The target is a peptidylprolyl isomerase from the alga Emiliania huxleyi, possibly one domain of a larger protein. Its binding site combines aromatic residues on strands and a helix with surrounding loops. The binder is a nanobody, and both chains are numbered sequentially rather than by an antibody scheme. All structures and binding changes here come from computer prediction, not lab experiments.

Target: TAPGFKYKFLREGGGEKPQPFQKVFVHYTGYLTDGTRFDTSYKPSYKADLKGAEEPFGFRLNKGKVISGWEGIVSGMTVGQRVVVYIPPEYAYGEQGAGSKIPPNSPLVFYMELVKL

Starting nanobody, the first lead: QVQLQESGGGLVQAGGSLRLSCAASGNTLSIYAMGWYRQAPGKEREFVAGISDRGTNYADSVKGRFTISRDNAKNTVYLQMNSLKPEDTAVYYCAARRYPRLYNYWGQGTQVTVSS

Predicted starting complex, target first:
């Protein structure tokens, strides 16, 4: 298996490919390689102060706003596409990890859907 | 996607106390760490205190005097500042990190002024 990214298309998109520096909106669920889910954008909020519906995560491409593995994958997607991607730790949170849910040196698996531009 | 609003700053005499609040709104369920930084005039922004599911940590200059805590039901983080000194005078900024970002979201800042 190659040491870089691995990915599998779950649904082909029929829409536009994002341009550099464009704001994009992504639904995702993130997992450790042992299957533990650490985050999802699909969670409905039950609190009065939060949005009650699923809301895609928006960010600008190529601005370093997200882990670099996301930059590479999302730049190659088209609107409507759904993928599962394995991201090595050097393209995720590296040796530091992130919070209690992502230990140091964790590869991550993401289900991702490019929802809109 | 995450907005941070600080409150609780003001003028206080040396030796006094203040409690800062930072309310997070927007997509807060993915937040895994929050904290406070401060910036005095002419100086770089510096870390003050942080809180996550792993616990709390503090800059050496405030350890023992400041306490960070959070109320998950309100998505709010607090900084209890006791035994304040003139050198604590700064703009205090709330910061938050959420997956899958690398960098902090920042609040607008709240001024704390400690007079002699």

What happens with Tyr32→Ile, Asp53→Lys and Tyr99→Met, one in each of the nanobody's binding loops (CDRs)?

Result: Predicted binding is weaker, and the mutant cannot be placed reliably. In the current lead, Tyr32 touches target Ala98 and Gly99, Asp53 hydrogen-bonds to target Ser100, and Tyr99 nestles against target Phe38 and Tyr93. Any of these could be missed.

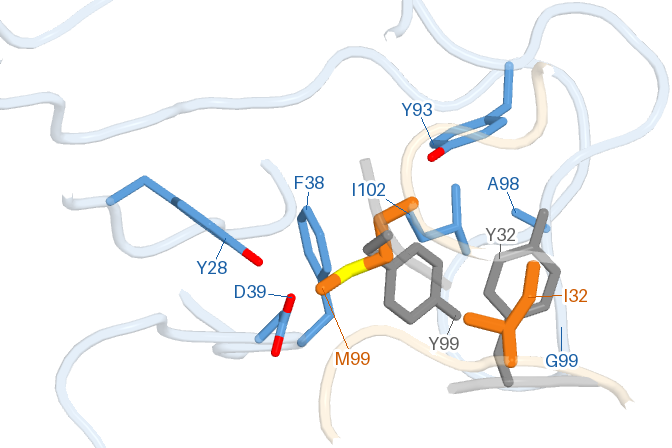
Tyr99→Met and Tyr32→Ile overlaid on the lead's pose near target Phe38, Tyr93 and Ala98, with old side chains gray, new ones orange and target residues blue. Only one of the repeated predictions is pictured each time, with dashes for its possible hydrogen bonds; only those that persist from model to model count as bonds in the text.

What about Ser30→Asn, Arg54→Asp and Leu102→Gly?

Result: Computed binding goes down, with no dependable pose. Ser30 had hydrogen-bonded to target Asp39, and Arg54 had touched target Gly99 and Ser100. Glycine also removes the greasy side chain lying against target Val66, Ile67 and Tyr93, a plausible cost.

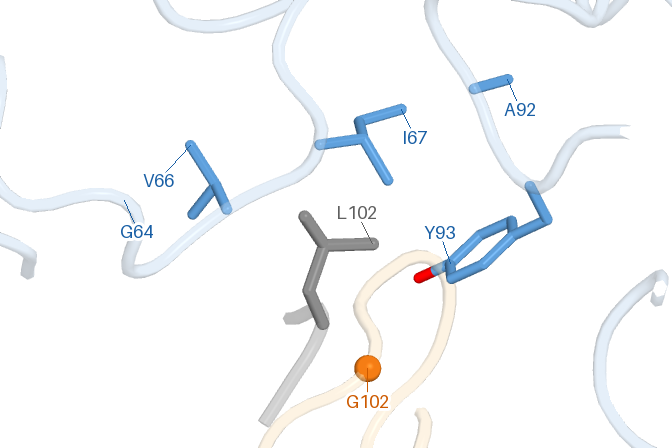
Leu102→Gly overlaid on the lead's pose beside target Val66, Ile67 and Tyr93.

How do Thr28→Glu in CDR1 and Leu102→Tyr in CDR3 fare?

Result: Predicted binding is about the same, so the lead stays. Neither residue at binder position 28 holds a steady contact. The new tyrosine keeps target Val66 but loses Ile67 and Tyr93.

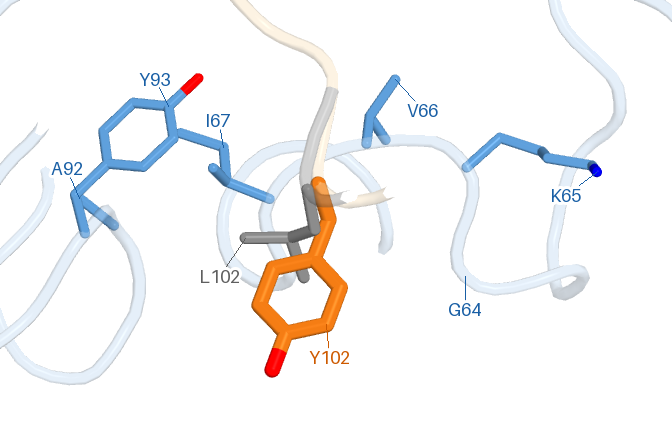
Leu102→Tyr beside target Val66, Ile67 and Tyr93.

What do the neighboring mutations Arg101→Ser and Leu102→Ile do?

Result: The pair is expected to help, and becomes the current lead. Serine gives up arginine's contact with target Phe57, but removes a positive charge near target Lys65 and hydrogen-bonds to its backbone. Isoleucine keeps leucine's contacts, adds target Gly64 and forms a backbone-to-backbone bond with Lys65. Binder Tyr103 loses its contact with Gly64.

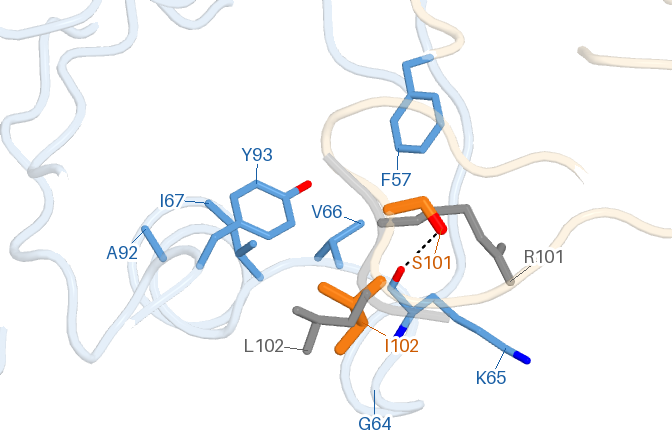
Arg101→Ser and Leu102→Ile near target Phe57, Lys65, Val66 and Ile67.

What follows from Leu29→Ser with Tyr99→Pro?

Result: Predicted binding is far weaker, and no convincing pose emerges. Binder Leu29 has no steady contact in this lead, so suspicion falls on proline, which lacks both tyrosine's aromatic ring and a backbone NH for hydrogen bonding.

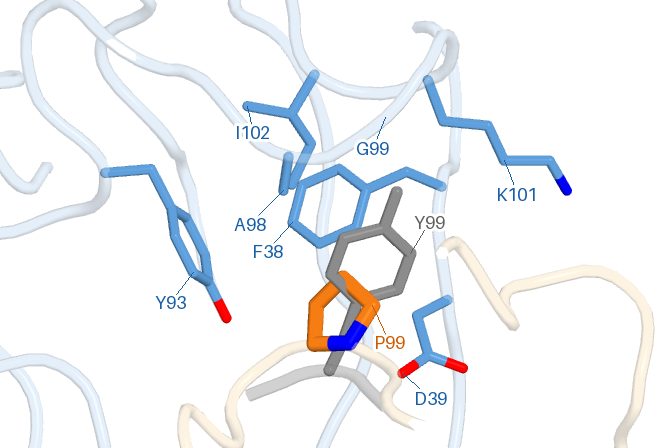
Tyr99→Pro near target Phe38, Tyr93 and Ala98.

How does the nanobody respond to Ser30→Gly and Tyr103→Phe?

Result: This mutant is predicted to bind more weakly. Phenylalanine rests against target Lys65 as tyrosine did, but glycine loses serine's hydrogen bond to target Asp39. Binder Arg98 gains a salt bridge to Asp39, while binder Pro100 loses target Tyr28 and binder Ser101 loses its bond to Lys65.

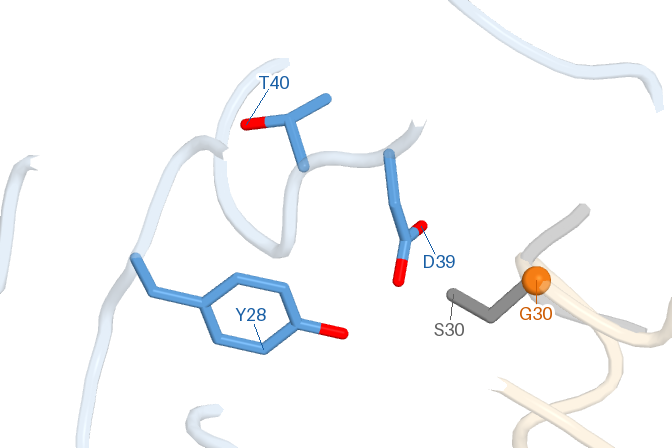
Ser30→Gly beside target Asp39.

What does Leu29→Trp do alone in CDR1?

Result: Computed binding goes up, and tryptophan is carried forward. Where leucine had no steady partner, it hydrogen-bonds to the backbone of target Thr40 and leans on target Lys43. Its larger ring and NH donor probably supply the reach.

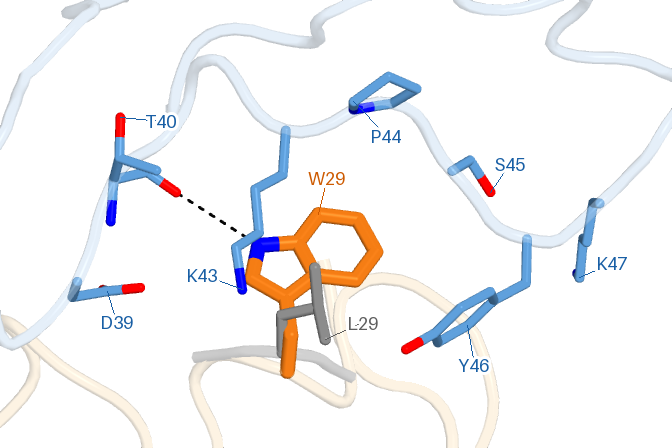
Leu29→Trp near target Thr40 and Lys43.

What about two aspartates, Ser30→Asp and Arg54→Asp?

Result: They are expected to hurt badly, and the pose becomes uncertain. Binder Asp30 would put a negative charge beside target Asp39, serine's hydrogen-bond partner, so repulsion is plausible. Arg54's bond to the backbone of target Gly99 is also at stake.

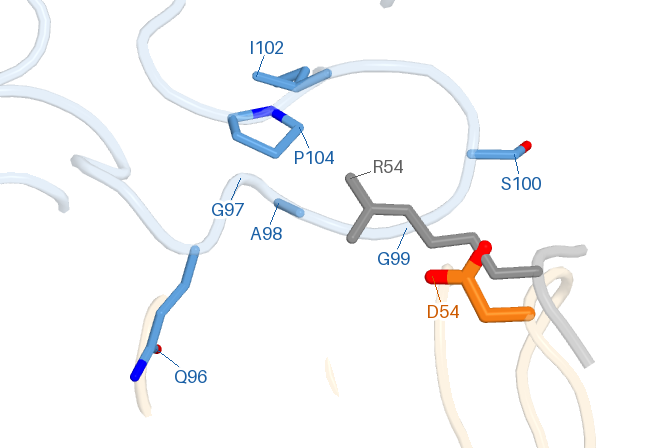
Arg54→Asp near target Gly99 and Ser100.

What is the effect of Tyr103→Thr in CDR3?

Result: The mutant is predicted to bind more tightly and takes the lead. Tyrosine lay against target Lys65, whereas threonine only grazes Gly64 and Lys65, and binder Asp53 loses touch with target Ser100. These contacts do not explain the gain.

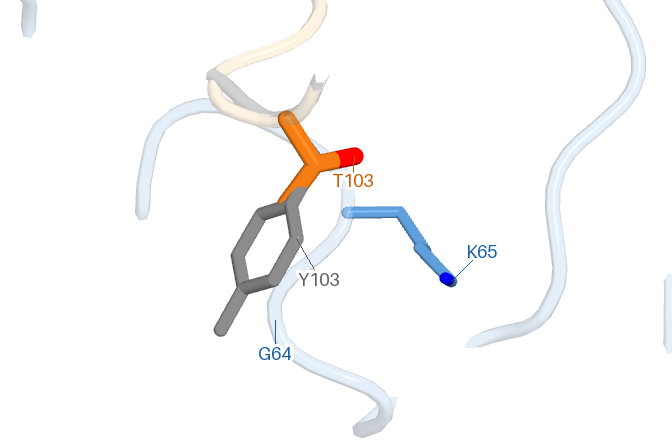
Tyr103→Thr beside target Gly64 and Lys65.

How do Trp29→Leu, Tyr99→Phe and Thr103→Glu work together?

Result: Computed binding goes down sharply, despite a new salt bridge from glutamate to target Lys65. Leucine loses the hydrogen bond to target Thr40, and phenylalanine, lacking a hydroxyl, loses the one to target Ala98. Binder Tyr32 also slips off target Gly99, and binder Ile102 off target Tyr93.

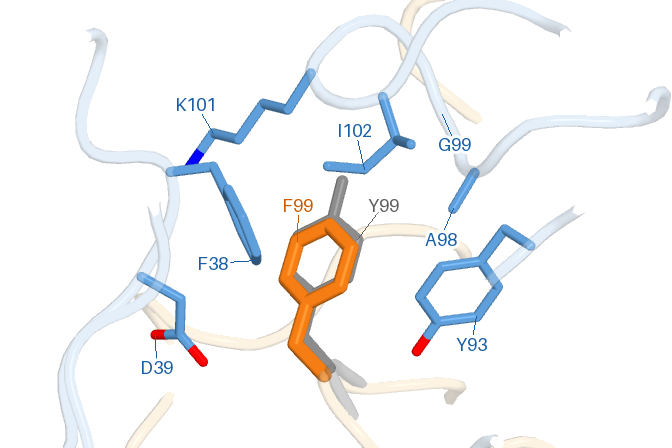
Tyr99→Phe near target Phe38, Tyr93 and Ala98.

What happens when Ser101→Arg restores the original residue?

Result: Predicted binding is essentially unchanged, and serine stays. Arginine regains target Phe57 but again sits near the like charge of target Lys65, effects that may cancel. This hints that Leu102→Ile mattered more in the earlier pair, though the background has since changed.

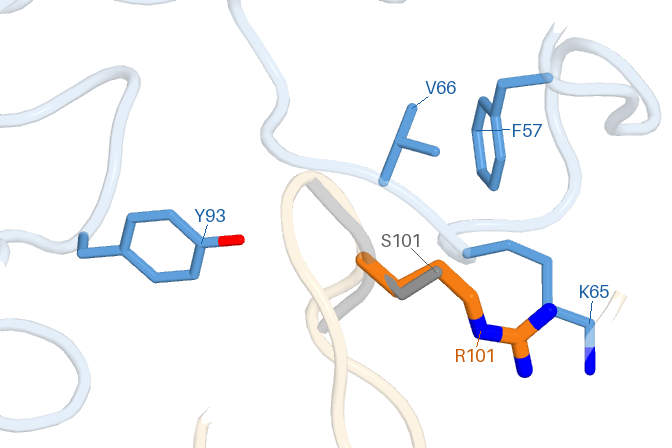
Ser101→Arg near target Phe57 and Lys65.

What does Pro100→Tyr do in the middle of CDR3?

Result: Predicted binding is much weaker, with no trustworthy pose. Proline sits against target Tyr28, Phe57 and Trp70, while its backbone bonds to target Ile67 and Tyr93. Tyrosine probably overfills this pocket and loosens the loop. Fittingly, this enzyme family acts on prolines.

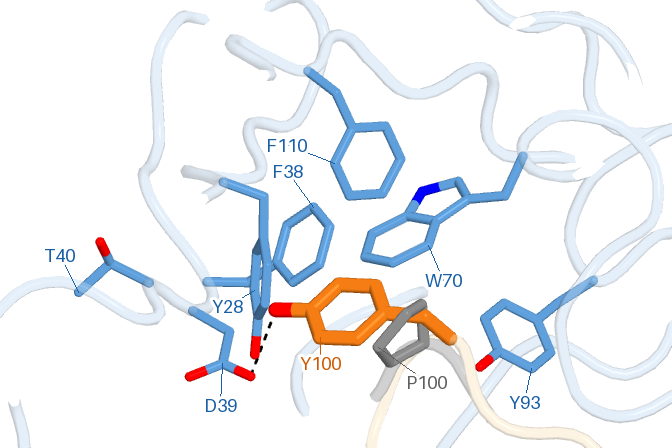
Pro100→Tyr among target Tyr28, Trp70 and Tyr93.

What comes of Tyr32→Arg with Arg54→Glu?

Result: The pair is expected to hurt greatly. Binder Arg32 keeps target Ala98 but loses Gly99. Glu54 touches target Gly99 and Ser100 without the old hydrogen bond to Gly99. Binder Trp29 picks up target Leu50, evidently too little to compensate.

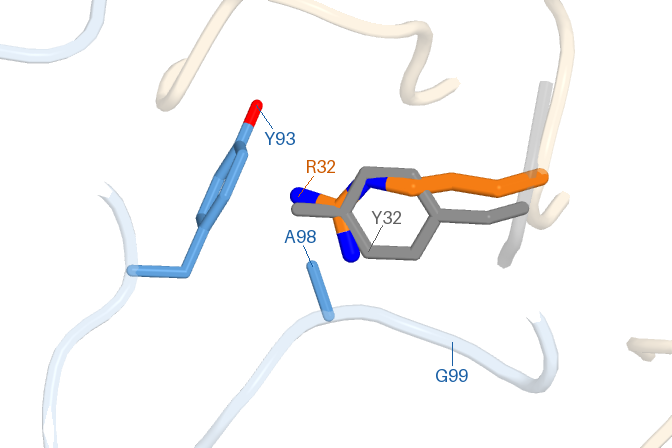
Tyr32→Arg beside target Ala98 and Gly99.

And Asn27→Asp, Tyr32→Trp and Arg54→Glu?

Result: Predicted binding is stronger, and all three enter the lead. Binder Asp27 has no steady contact, where asparagine brushed target Glu55. Trp32 covers target Ala98 and Gly99, and Glu54 behaves as in the previous mutant. That points to binder position 32 as the likely difference, since a flat ring can lie close against such small residues, but no mutation is isolated.

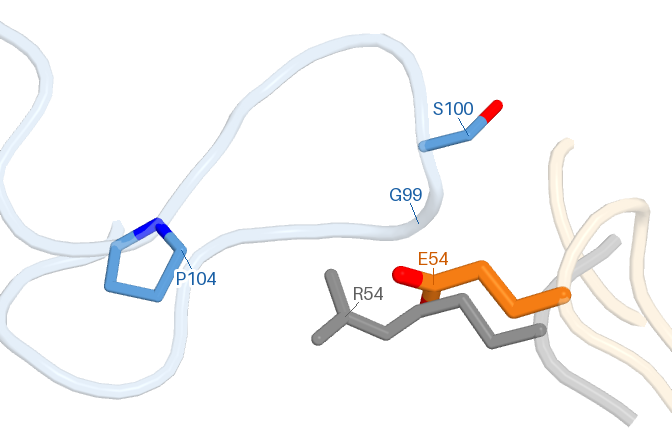
Arg54→Glu near target Gly99 and Ser100.

What about Trp32→Tyr with Tyr99→Phe?

Result: Computed binding goes down, and the lead is retained. Binder Tyr32 no longer reaches target Gly99, and Phe99 loses both its contact and its hydrogen bond with target Ala98. Both changes probably loosen the hold on this target loop.

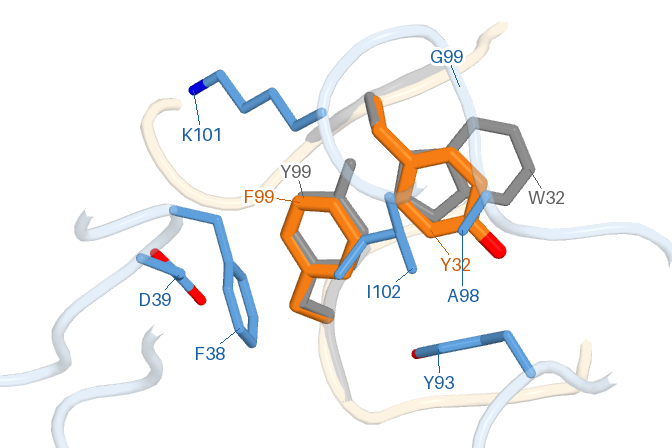
Trp32→Tyr and Tyr99→Phe near target Tyr93, Ala98 and Gly99.

How does Tyr99→Arg fare alone?

Result: The mutant is predicted to bind far more weakly and has no reliable pose. Although target Asp39 is close by, a flexible, charged chain seems a poor substitute for a ring lodged among target Phe38, Tyr93 and Ile102.

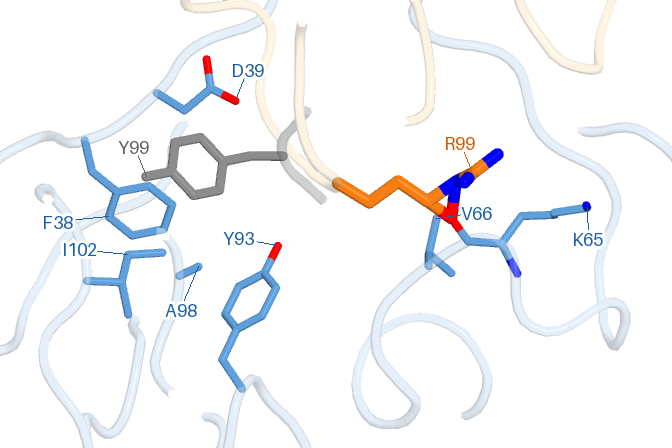
Tyr99→Arg near target Phe38, Asp39 and Tyr93.

The best design overall carries Asn27→Asp, Leu29→Trp, Tyr32→Trp, Arg54→Glu, Arg101→Ser, Leu102→Ile and Tyr103→Thr. It has a confidently modelled interface and is predicted to bind far more tightly than the starting nanobody.

Final sequence: QVQLQESGGGLVQAGGSLRLSCAASGDTWSIWAMGWYRQAPGKEREFVAGISDEGTNYADSVKGRFTISRDNAKNTVYLQMNSLKPEDTAVYYCAARRYPSITNYWGQGTQVTVSS

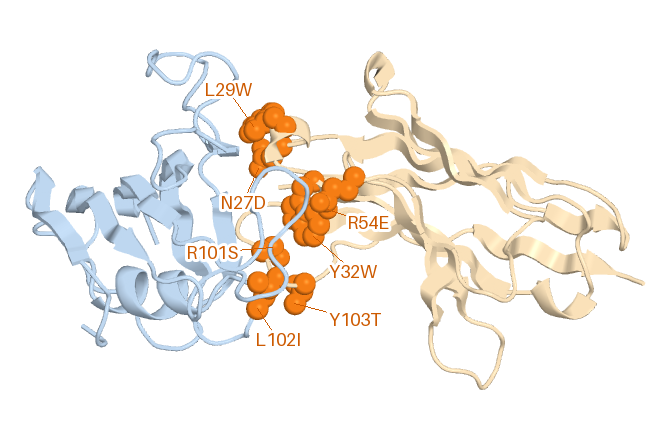
The whole final complex, with the target pale blue, the nanobody pale orange and side chains that differ from the start as orange spheres.

The predictions favor an interface built on CDR3. Binder Pro100 fills the aromatic pocket, and Tyr99 supplies a ring and a hydrogen bond to target Ala98. Binder Arg98, never varied, bonds to target Tyr28. Binder position 102 does well with isoleucine against target Val66 and Ile67, while 101 accepts serine or arginine and 103 prefers threonine to tyrosine.

Around that core, the predictions favor binder Ser30 facing target Asp39 and a large aromatic at binder position 32 over target Ala98 and Gly99. Binder Trp29 helps when introduced, though it is not among the final model's steady contacts, and Glu54 is at least tolerated. Avoid bulk at binder position 100 and arginine at 99. On evidence from combined mutations only, be wary of any other replacement for Tyr99, of changing Ser30, of aspartate at 54 and of losing the ring at 32.